Swapping side chains in a minibinder for a Shewanella DUF4198 protein

The starting design was a 64-residue minibinder, modelled with its first helix against the loops of a DUF4198 domain-containing protein from Shewanella and a long acidic loop reaching across the target's strands. All structures and binding outcomes here were computed, and none was tested experimentally.

Target: MKSTLSLSFILISICLYSCNVSAHFLALFPEKQVIDAGDSRQLHFPIHFTHPSTLGPTMSIARPVSTGYMINETRVDLSERLKAITYGGETSWQLNMKLQRPGTYTFFTNQSPYLDKTEGVVITQFAKVIVDAFAALGEWQHRLGTPVEIIPLTRPFALWTHSVFTGRVLTDGRPAVNVPVEMEYYNDSGVTLPSDAWASIEVRTNAAGEFSVSLPHEGWWGLAALVSDEEPFTLEGKQYQHEQAGVIWLQVRDMK

Starting design: MTEYERALERLFKLRYPNESDSDDFDEDDANKLAPLSPETLAAIEKVEERIKELRPKFLAAKRQ

Folding the sequences together gives this model.
Amino acid sequence: MKSTLSLSFILISICLYSCNVSAHFLALFPEKQVIDAGDSRQLHFPIHFTHPSTLGPTMSIARPVSTGYMINETRVDLSERLKAITYGGETSWQLNMKLQRPGTYTFFTNQSPYLDKTEGVVITQFAKVIVDAFAALGEWQHRLGTPVEIIPLTRPFALWTHSVFTGRVLTDGRPAVNVPVEMEYYNDSGVTLPSDAWASIEVRTNAAGEFSVSLPHEGWWGLAALVSDEEPFTLEGKQYQHEQAGVIWLQVRDMK
Amino acid sequence: MTEYERALERLFKLRYPNESDSDDFDEDDANKLAPLSPETLAAIEKVEERIKELRPKFLAAKRQ
């Protein structure tokens, strides 16, 4: 009786706290999204699964299923270059990549399905970031063909703070209607949130599968289109609800 | 590959003259501090002018 009451109180507190905190985001972005002459051409892409607005708690993740980039309709696999790192005390990954030429690169990483034992769901996220090197002005709307993905309708680099970003969500290659898109600031600058309600911004896609957001603070922002799979996911003979996300990362700068 | 894209490739090679074919991660390549030769600086200036000429045509072609 006492332990059941204490457990129920702890679960209610944890649930209320968790319900007020947004979903974890699969992070994939380098130091700079726009690479100019004289910048380092050696890029570091930490790959970690965390709440951006609080930079934690971070979840340990298995090695991503695939990681690489697409440029000029060519897909390059870099999965063998991933190395294990520790982020927030948890197993994470990093892609190190030396730019060999100018271009507009669509970098991606695709998560291995992850069982969240606390919530009883399987989570899979597909993250992208578009990096422009030497003002190549190449293609930035490549479709990666992941189960959930955001296609930028606004050029997804060289953005000013307060720019309007418009995107289209695809599920299995089709526009996704009334899908939540959560936006979080990657809070490495120490912005104090007034309360957990300020941790994320949510919009919903319209009848064309499109959404628009404003990016109100300089730095990196993650946008996650959240889609519950209609089919359960089977893991070790058990079926779970499958939560999927398409994530895009954007860097903005203040106009000075 | 367009003329614009070739000009960008040339600018890249002029700005980063070391170990051009290696894909090994090496943080020193981008941080080379040695001054560029007068010949290299002159070549960069010519390529940058070429890029300025080519950029509007490239953008116009992409908008069709």
């Amino acid at each position: 009786m006492k332990s059941t009451l204490s457990l129920s109180f702890i679960l209610i507190s944890i649930c209320l706290y968790s319900c007020n905190v947004s979903a974890h985001f699969l992070a994939l972005f380098p130091e700079k999204q726009v690479i100019d002459a004289g910048d380092s051409r050696q890029l570091h892409f930490p790959i970690h699964f965390t709440h951006p607005s609080t930079l934690g708690p971070t979840m340990s993740i298995a090695r991503p299923v695939s990681t690489g980039y697409m440029i000029n309709e060519t897909r390059v696999d870099l999965s063998e270059r991933l190395k294990a790192i520790t982020y927030g005390g948890e197993t994470s990954w990093q892609l190190n990549m030396k730019l060999q030429r100018p271009g507009t690169y669509t970098f991606f990483t695709n998560q291995s399905p992850y069982l969240d034992k606390t919530e009883g769901v399987v989570i899979t996220q597909f993250a992208k970031v578009i990096v422009d090197a030497f003002a190549a002005l190449g293609e930035w709307q490549h479709r990666l063909g992941t189960p959930v993905e955001i296609i930028p309708l606004t050029r997804p680099f060289a953005l000013w703070t307060h720019s309007v970003f418009t995107g289209r969500v695809l599920t299995d290659g089709r526009p996704a209607v009334n899908v939540p898109v959560e936006m979080e600031y990657y809070n490495d600058s120490g912005v104090t949130l007034p309360s957990d309600a300020w941790a994320s911004i949510e919009v919903r896609t319209n009848a064309a599968g499109e959404f628009s957001v404003s990016l109100p603070h300089e730095g990196w922002w993650g946008l996650a289109a959240l889609v519950s799979d209609e089919e359960p996911f089977t893991l070790e003979g058990k079926q779970y609800q499958h939560e999927q996300a398409g994530v895009i990362w954007l860097q903005v700068r203040d106009m000075k | 590959m367009t003329e614009y894209e070739r000009a960008l490739e040339r600018l890249f090679k002029l700005r980063y003259p070391n170990e051009s074919d290696s894909d090994d991660f090496d943080e020193d390549d981008a941080n080379k501090l040695a001054p560029l030769s007068p010949e290299t600086l002159a070549a960069i200036e010519k390529v940058e002018e070429r890029i300025k000429e080519l950029r509007p045509k490239f953008l116009a072609a992409k908008r069709q």

On that first helix, F12 nestled among target residues R41, Q100, R101, P102 and F134. The binder's loop laid F25 on the strands and formed salt bridges to target R81 and K98, while its second helix touched target L137.

The first design swapped Y to E at position 4 and A to K at position 30. Y4, on the first helix, had hydrogen-bonded to the backbone of target A135; A30, in the loop, had no lasting contact. Benchmarked against the incumbent, the best design so far, it ranked lower for predicted binding and was dropped. It could not be placed reliably on the target, possibly because glutamate could not reproduce the tyrosine's bond.

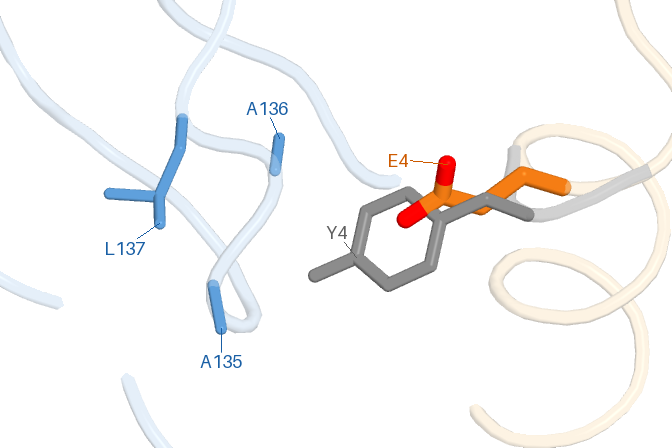
Y to E at position 4, with the old side chain gray, the new one orange, and target A135, A136 and L137 blue. Dashes in these pictures mark polar contacts in a single prediction; only those that persist from model to model count as bonds in the text.

Next came F to L at position 12 and N to D at position 18. F12 had filled the patch around target P102, while the loop's N18 had no regular partner. Predicted binding was impaired, and the incumbent stayed. No dependable pose emerged, but leucine may cover that patch less fully than a ring.

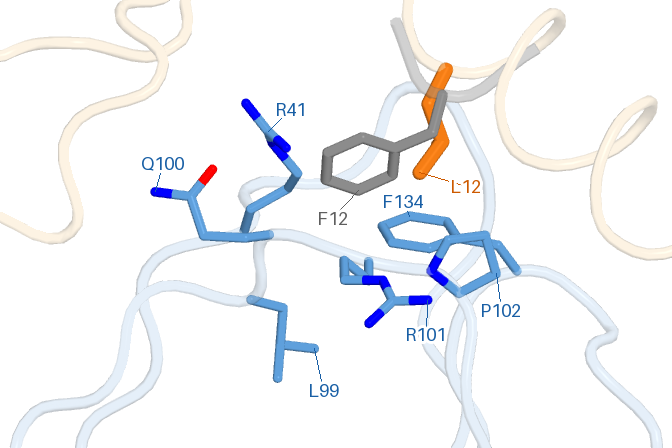
F to L at position 12, beside target R41, P102 and F134.

Another design paired F to L at position 12 with E to T at position 9. Both old residues had rested on target P102. Adding these swaps was expected to make binding weaker, so neither was kept. The placement was uncertain; besides losing the ring, the helix may have suffered from threonine's branched side chain.

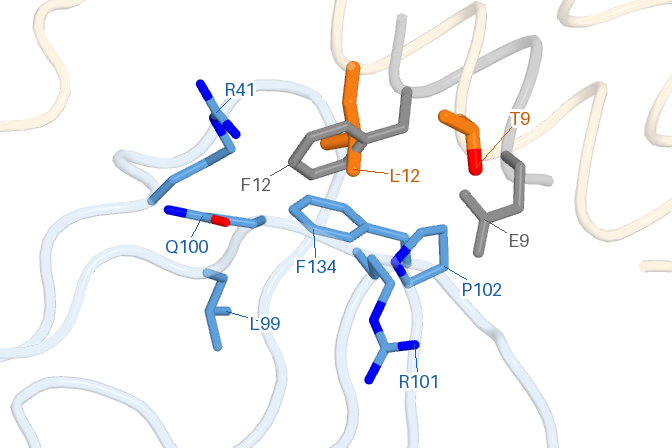
F to L at position 12 and E to T at position 9, near target R101 and P102.

The next swaps were L to M at position 8 and F to L at position 58. L8 had sat against target P102 and A136, and F58, on the second helix, had grazed target A136 and L137. The modelled hold on the target was looser, and both were discarded. Without a trustworthy pose, the cause remained unclear.

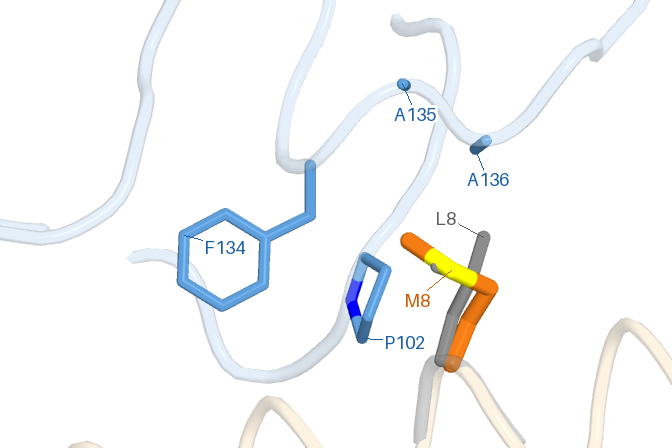
L to M at position 8, near target P102 and A136.

Y to I at position 4 then came with F to Y at position 12, altering the residues that met target A135 and the P102 patch. The pair was predicted to disfavor complex formation and was set aside. New contacts could not be assigned, though isoleucine cannot make the old hydrogen bond, and a hydroxyl at position 12 might be awkward to bury.

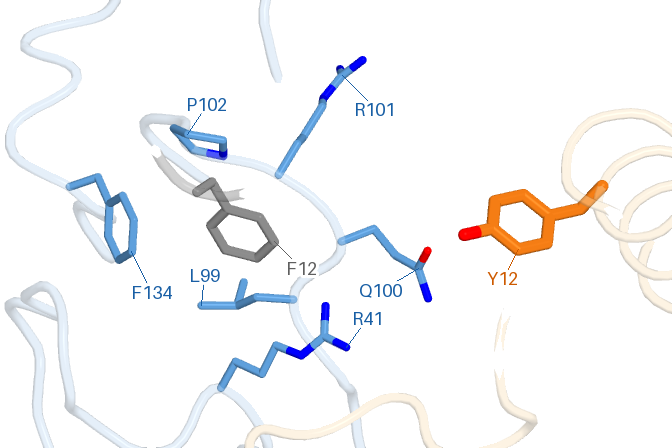
F to Y at position 12, laid onto the incumbent's pose near target R41, P102 and F134.

F to Y at position 12 was also tried with L to P at position 11, where leucine had only brushed target F134. Against the incumbent, this design ranked lower for predicted binding and was not kept. It found no convincing placement. Proline tends to break helices, so the tyrosine could not be judged separately.

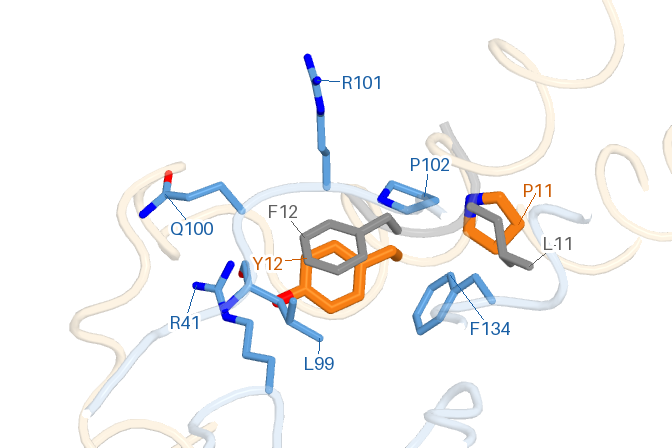
F to Y at position 12 and L to P at position 11, laid onto the incumbent's pose near target P102 and F134.

The following design swapped L to M at position 11, beside target F134, and D to W at position 24, whose backbone had bonded to target K98. Computed binding was impaired, leaving the starting design in place. The pose was unresolved, but a bulky ring may suit this positively charged neighborhood less well than an acid.

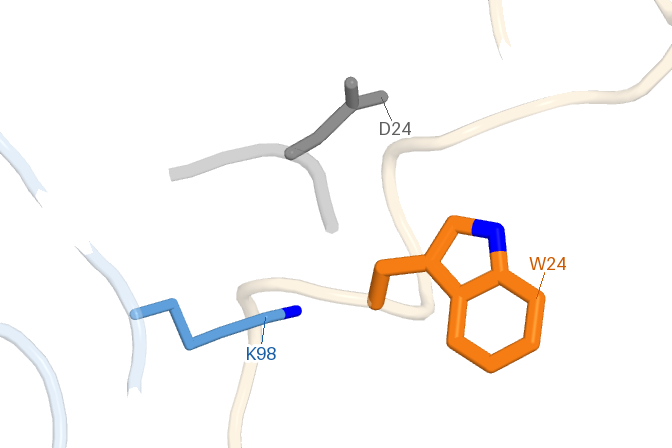
D to W at position 24, laid onto the incumbent's pose beside target K98.

Then came F to Y at position 25 and E to K at position 48. F25 had lain across target Q42, H44, N96 and M97; E48, on the second helix, had no stable contact. Adding these swaps was predicted to make binding far tighter, and this design became the incumbent. Y25 kept the old partners and added target L43, while K48 made no consistent contact. Elsewhere, Y4 settled against target L137, R15 bonded to the backbone of target A37, and the A30 backbone bonded to target S40. The whole binder may have seated better, but neither swap could be credited alone.

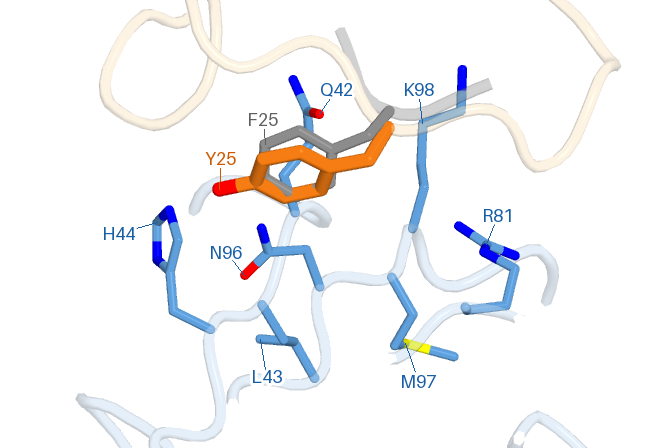
F to Y at position 25, among target Q42, L43, H44, N96 and M97.

The next design swapped Y to F at position 25, on those same strands, and S to D at position 20, a loop residue whose backbone had bonded to target R41 and K98. The predicted hold was about the same, so the incumbent stayed. F25 kept the tyrosine's partners and added target K98, D20 only skimmed its neighbors, and the A30 bond disappeared. This suggested that the ring mattered more than its hydroxyl, and that K48 might have helped earlier in a way the contacts did not explain.

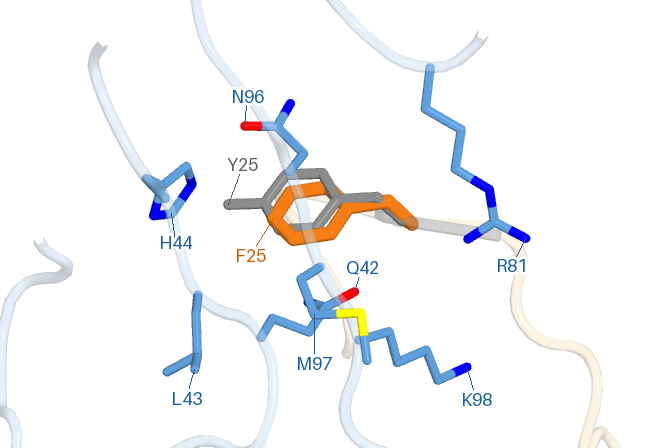
Y to F at position 25, among target Q42, H44, M97 and K98.

D to E at position 24 arrived with D to N at position 29. These loop residues had bonded through their backbones to target K98 and Q42, respectively. The pair was predicted to favor complex formation, and both swaps joined the incumbent. N29 kept its bond, but E24 only lightly touched target Q42, R81 and K98, and backbone bonds from binder S22 and A30 vanished. These contacts did not account for the gain.

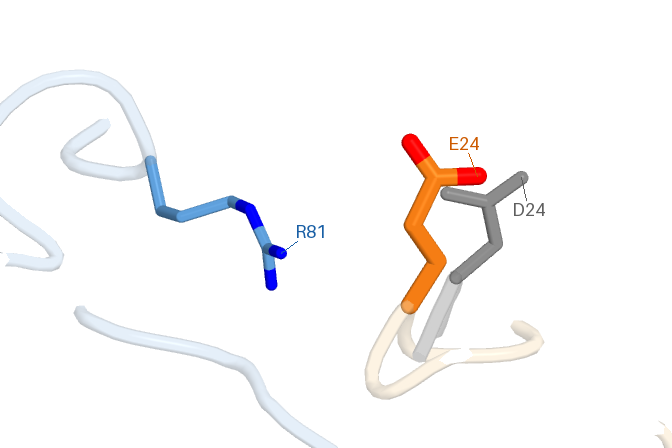
D to E at position 24, beside target R81.

Next were S to Y at position 20 and Y to Q at position 25. The S20 backbone had bonded to target R41, and Y25 had covered the strands. Benchmarked against the incumbent, the design ranked far lower for predicted binding and was dropped. Both new residues made only glancing contact, and E19 lost a salt bridge to target R41, although E27 gained a bond to target H44. Glutamine probably could not replace the flat surface that either ring had offered at position 25.

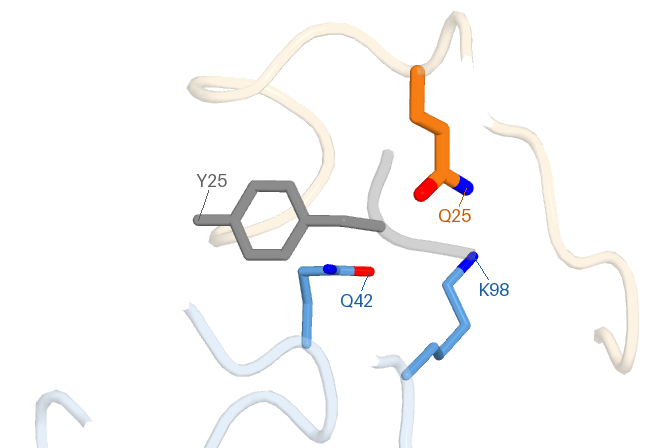
Y to Q at position 25 near target Q42 and K98, with the old binder laid onto the new pose.

S to W at position 20 was combined with F to W at position 58, replacing residues that met target R41 and L137, respectively. Modelled binding was impaired, and neither was carried forward. W58 still leaned on target L137, but W20 had no lasting contact, and the E19 salt bridge went again. Large rings at position 20 may disturb the loop around target R41, though neither was tried alone.

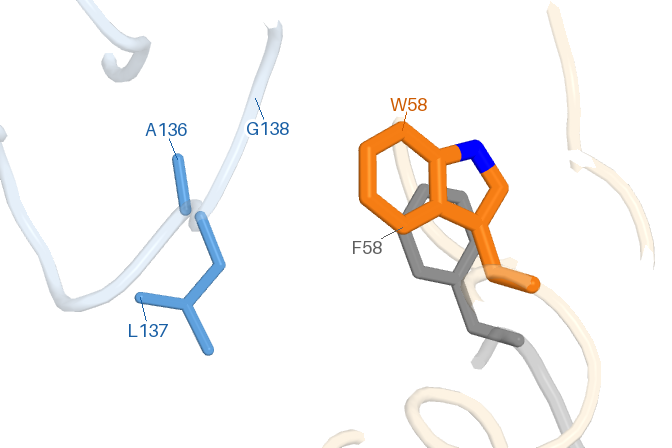
F to W at position 58, beside target A136, L137 and G138.

F to L at position 12 returned, now with L to Y at position 33. F12 had extended its patch to target L99, and the loop's L33 had rested on target D39 and S40. Adding the pair was expected to make binding far weaker, so the incumbent stood. No reliable pose formed. As in the earlier designs with L12, the missing ring was a likely contributor.

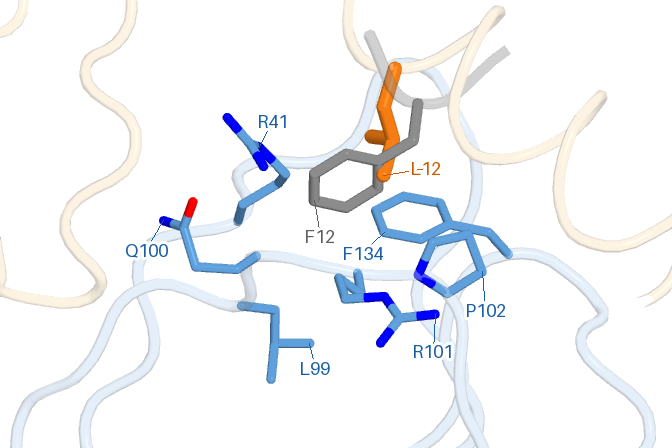
F to L at position 12, among target R41, L99, P102 and F134.

Another design swapped R to L at position 15 and K to V at position 62. From separate helices, these side chains had hydrogen-bonded to the backbones of target A37 and L137, respectively. The computed hold was far looser, and the swaps were discarded. L15 lay against target A37 and F134, V62 lost steady contact, and backbone bonds from binder S20 and D21 disappeared. Hydrophobic contact apparently could not stand in for long hydrogen-bond donors.

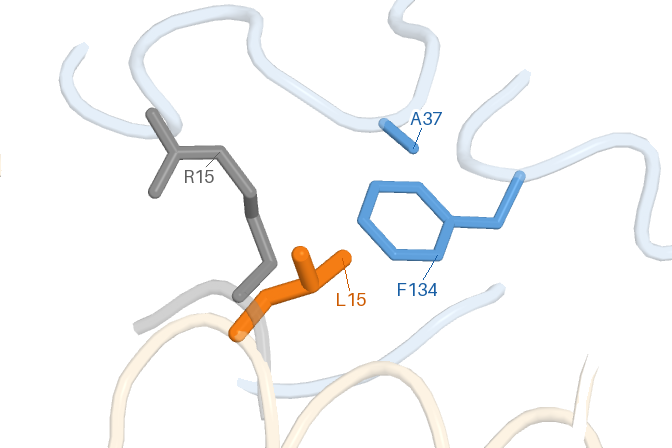
R to L at position 15, beside target A37 and F134.

In the loop, Y to Q at position 16 came with D to Y at position 23. Y16 had bonded to the backbone of target D39 and pressed against target R41 and F134. D23 had formed a salt bridge with target R81 and also engaged target K98 and Q100. The swaps were predicted to strongly disfavor complex formation and were not kept. Q16 had no regular partner, while Y23 lay on target R81, M97 and K98. That packing probably could not repay the lost charge pair, hydrogen bonds and Y16 contacts.

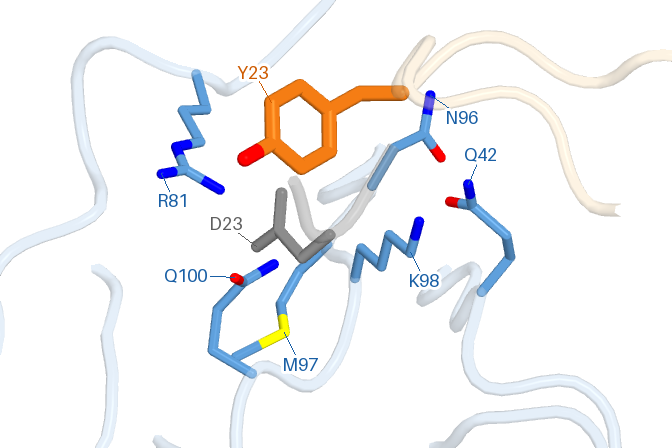
D to Y at position 23 near target R81, M97 and K98, with the old binder laid onto the new pose.

F to D at position 12 was paired with D to E at position 21. F12 had occupied its usual patch, and the D21 backbone had bonded to target Q100. Against the incumbent, this design ranked far lower for predicted binding and was dropped. It could not be positioned with confidence, plausibly because burying a small charged group in place of a ring is costly.

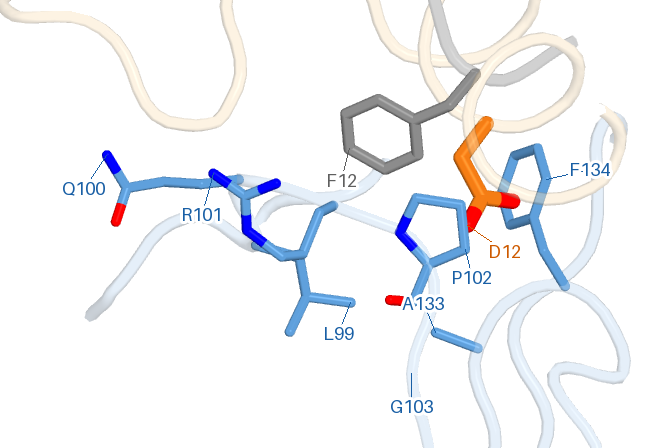
F to D at position 12, laid onto the incumbent's pose near target L99, P102 and F134.

The best design overall carried F to Y at position 25, E to K at position 48, D to E at position 24 and D to N at position 29. Its interface was confidently modelled, and its predicted binding was far better than the start's.

Final design: MTEYERALERLFKLRYPNESDSDEYDEDNANKLAPLSPETLAAIEKVKERIKELRPKFLAAKRQ

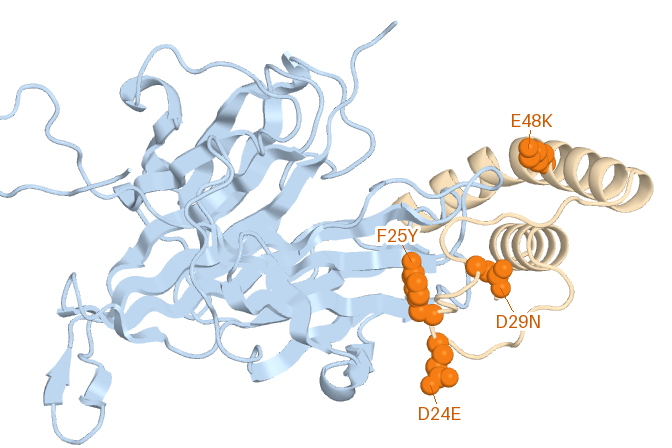
The final complex, with the target pale blue, the binder pale orange, and side chains that differ from the start as orange spheres.

Against this target, the predictions favored two aromatic anchors: phenylalanine at binder position 12, among target R41, L99 to P102 and F134, and tyrosine or phenylalanine at position 25, across the strands. Around them, they favored side chains able to hydrogen-bond to the target's backbone, as Y4, R15, Y16 and K62 did. The preferred loop had a small serine at position 20, E24 together with N29, and acids at positions 19, 23 and 27 facing target R41, R81 and K83. Hydrophobic L8, L11, F58 and L59 covered the target's loop from F134 to L137.

Because swaps always came in pairs, advice on single positions remains an inference. With that caution, the predictions argued against replacing F12, removing the ring at position 25, crowding positions 20, 23 or 24 with aromatics, putting proline in the first helix, or giving up the side chains that reached the target's backbone.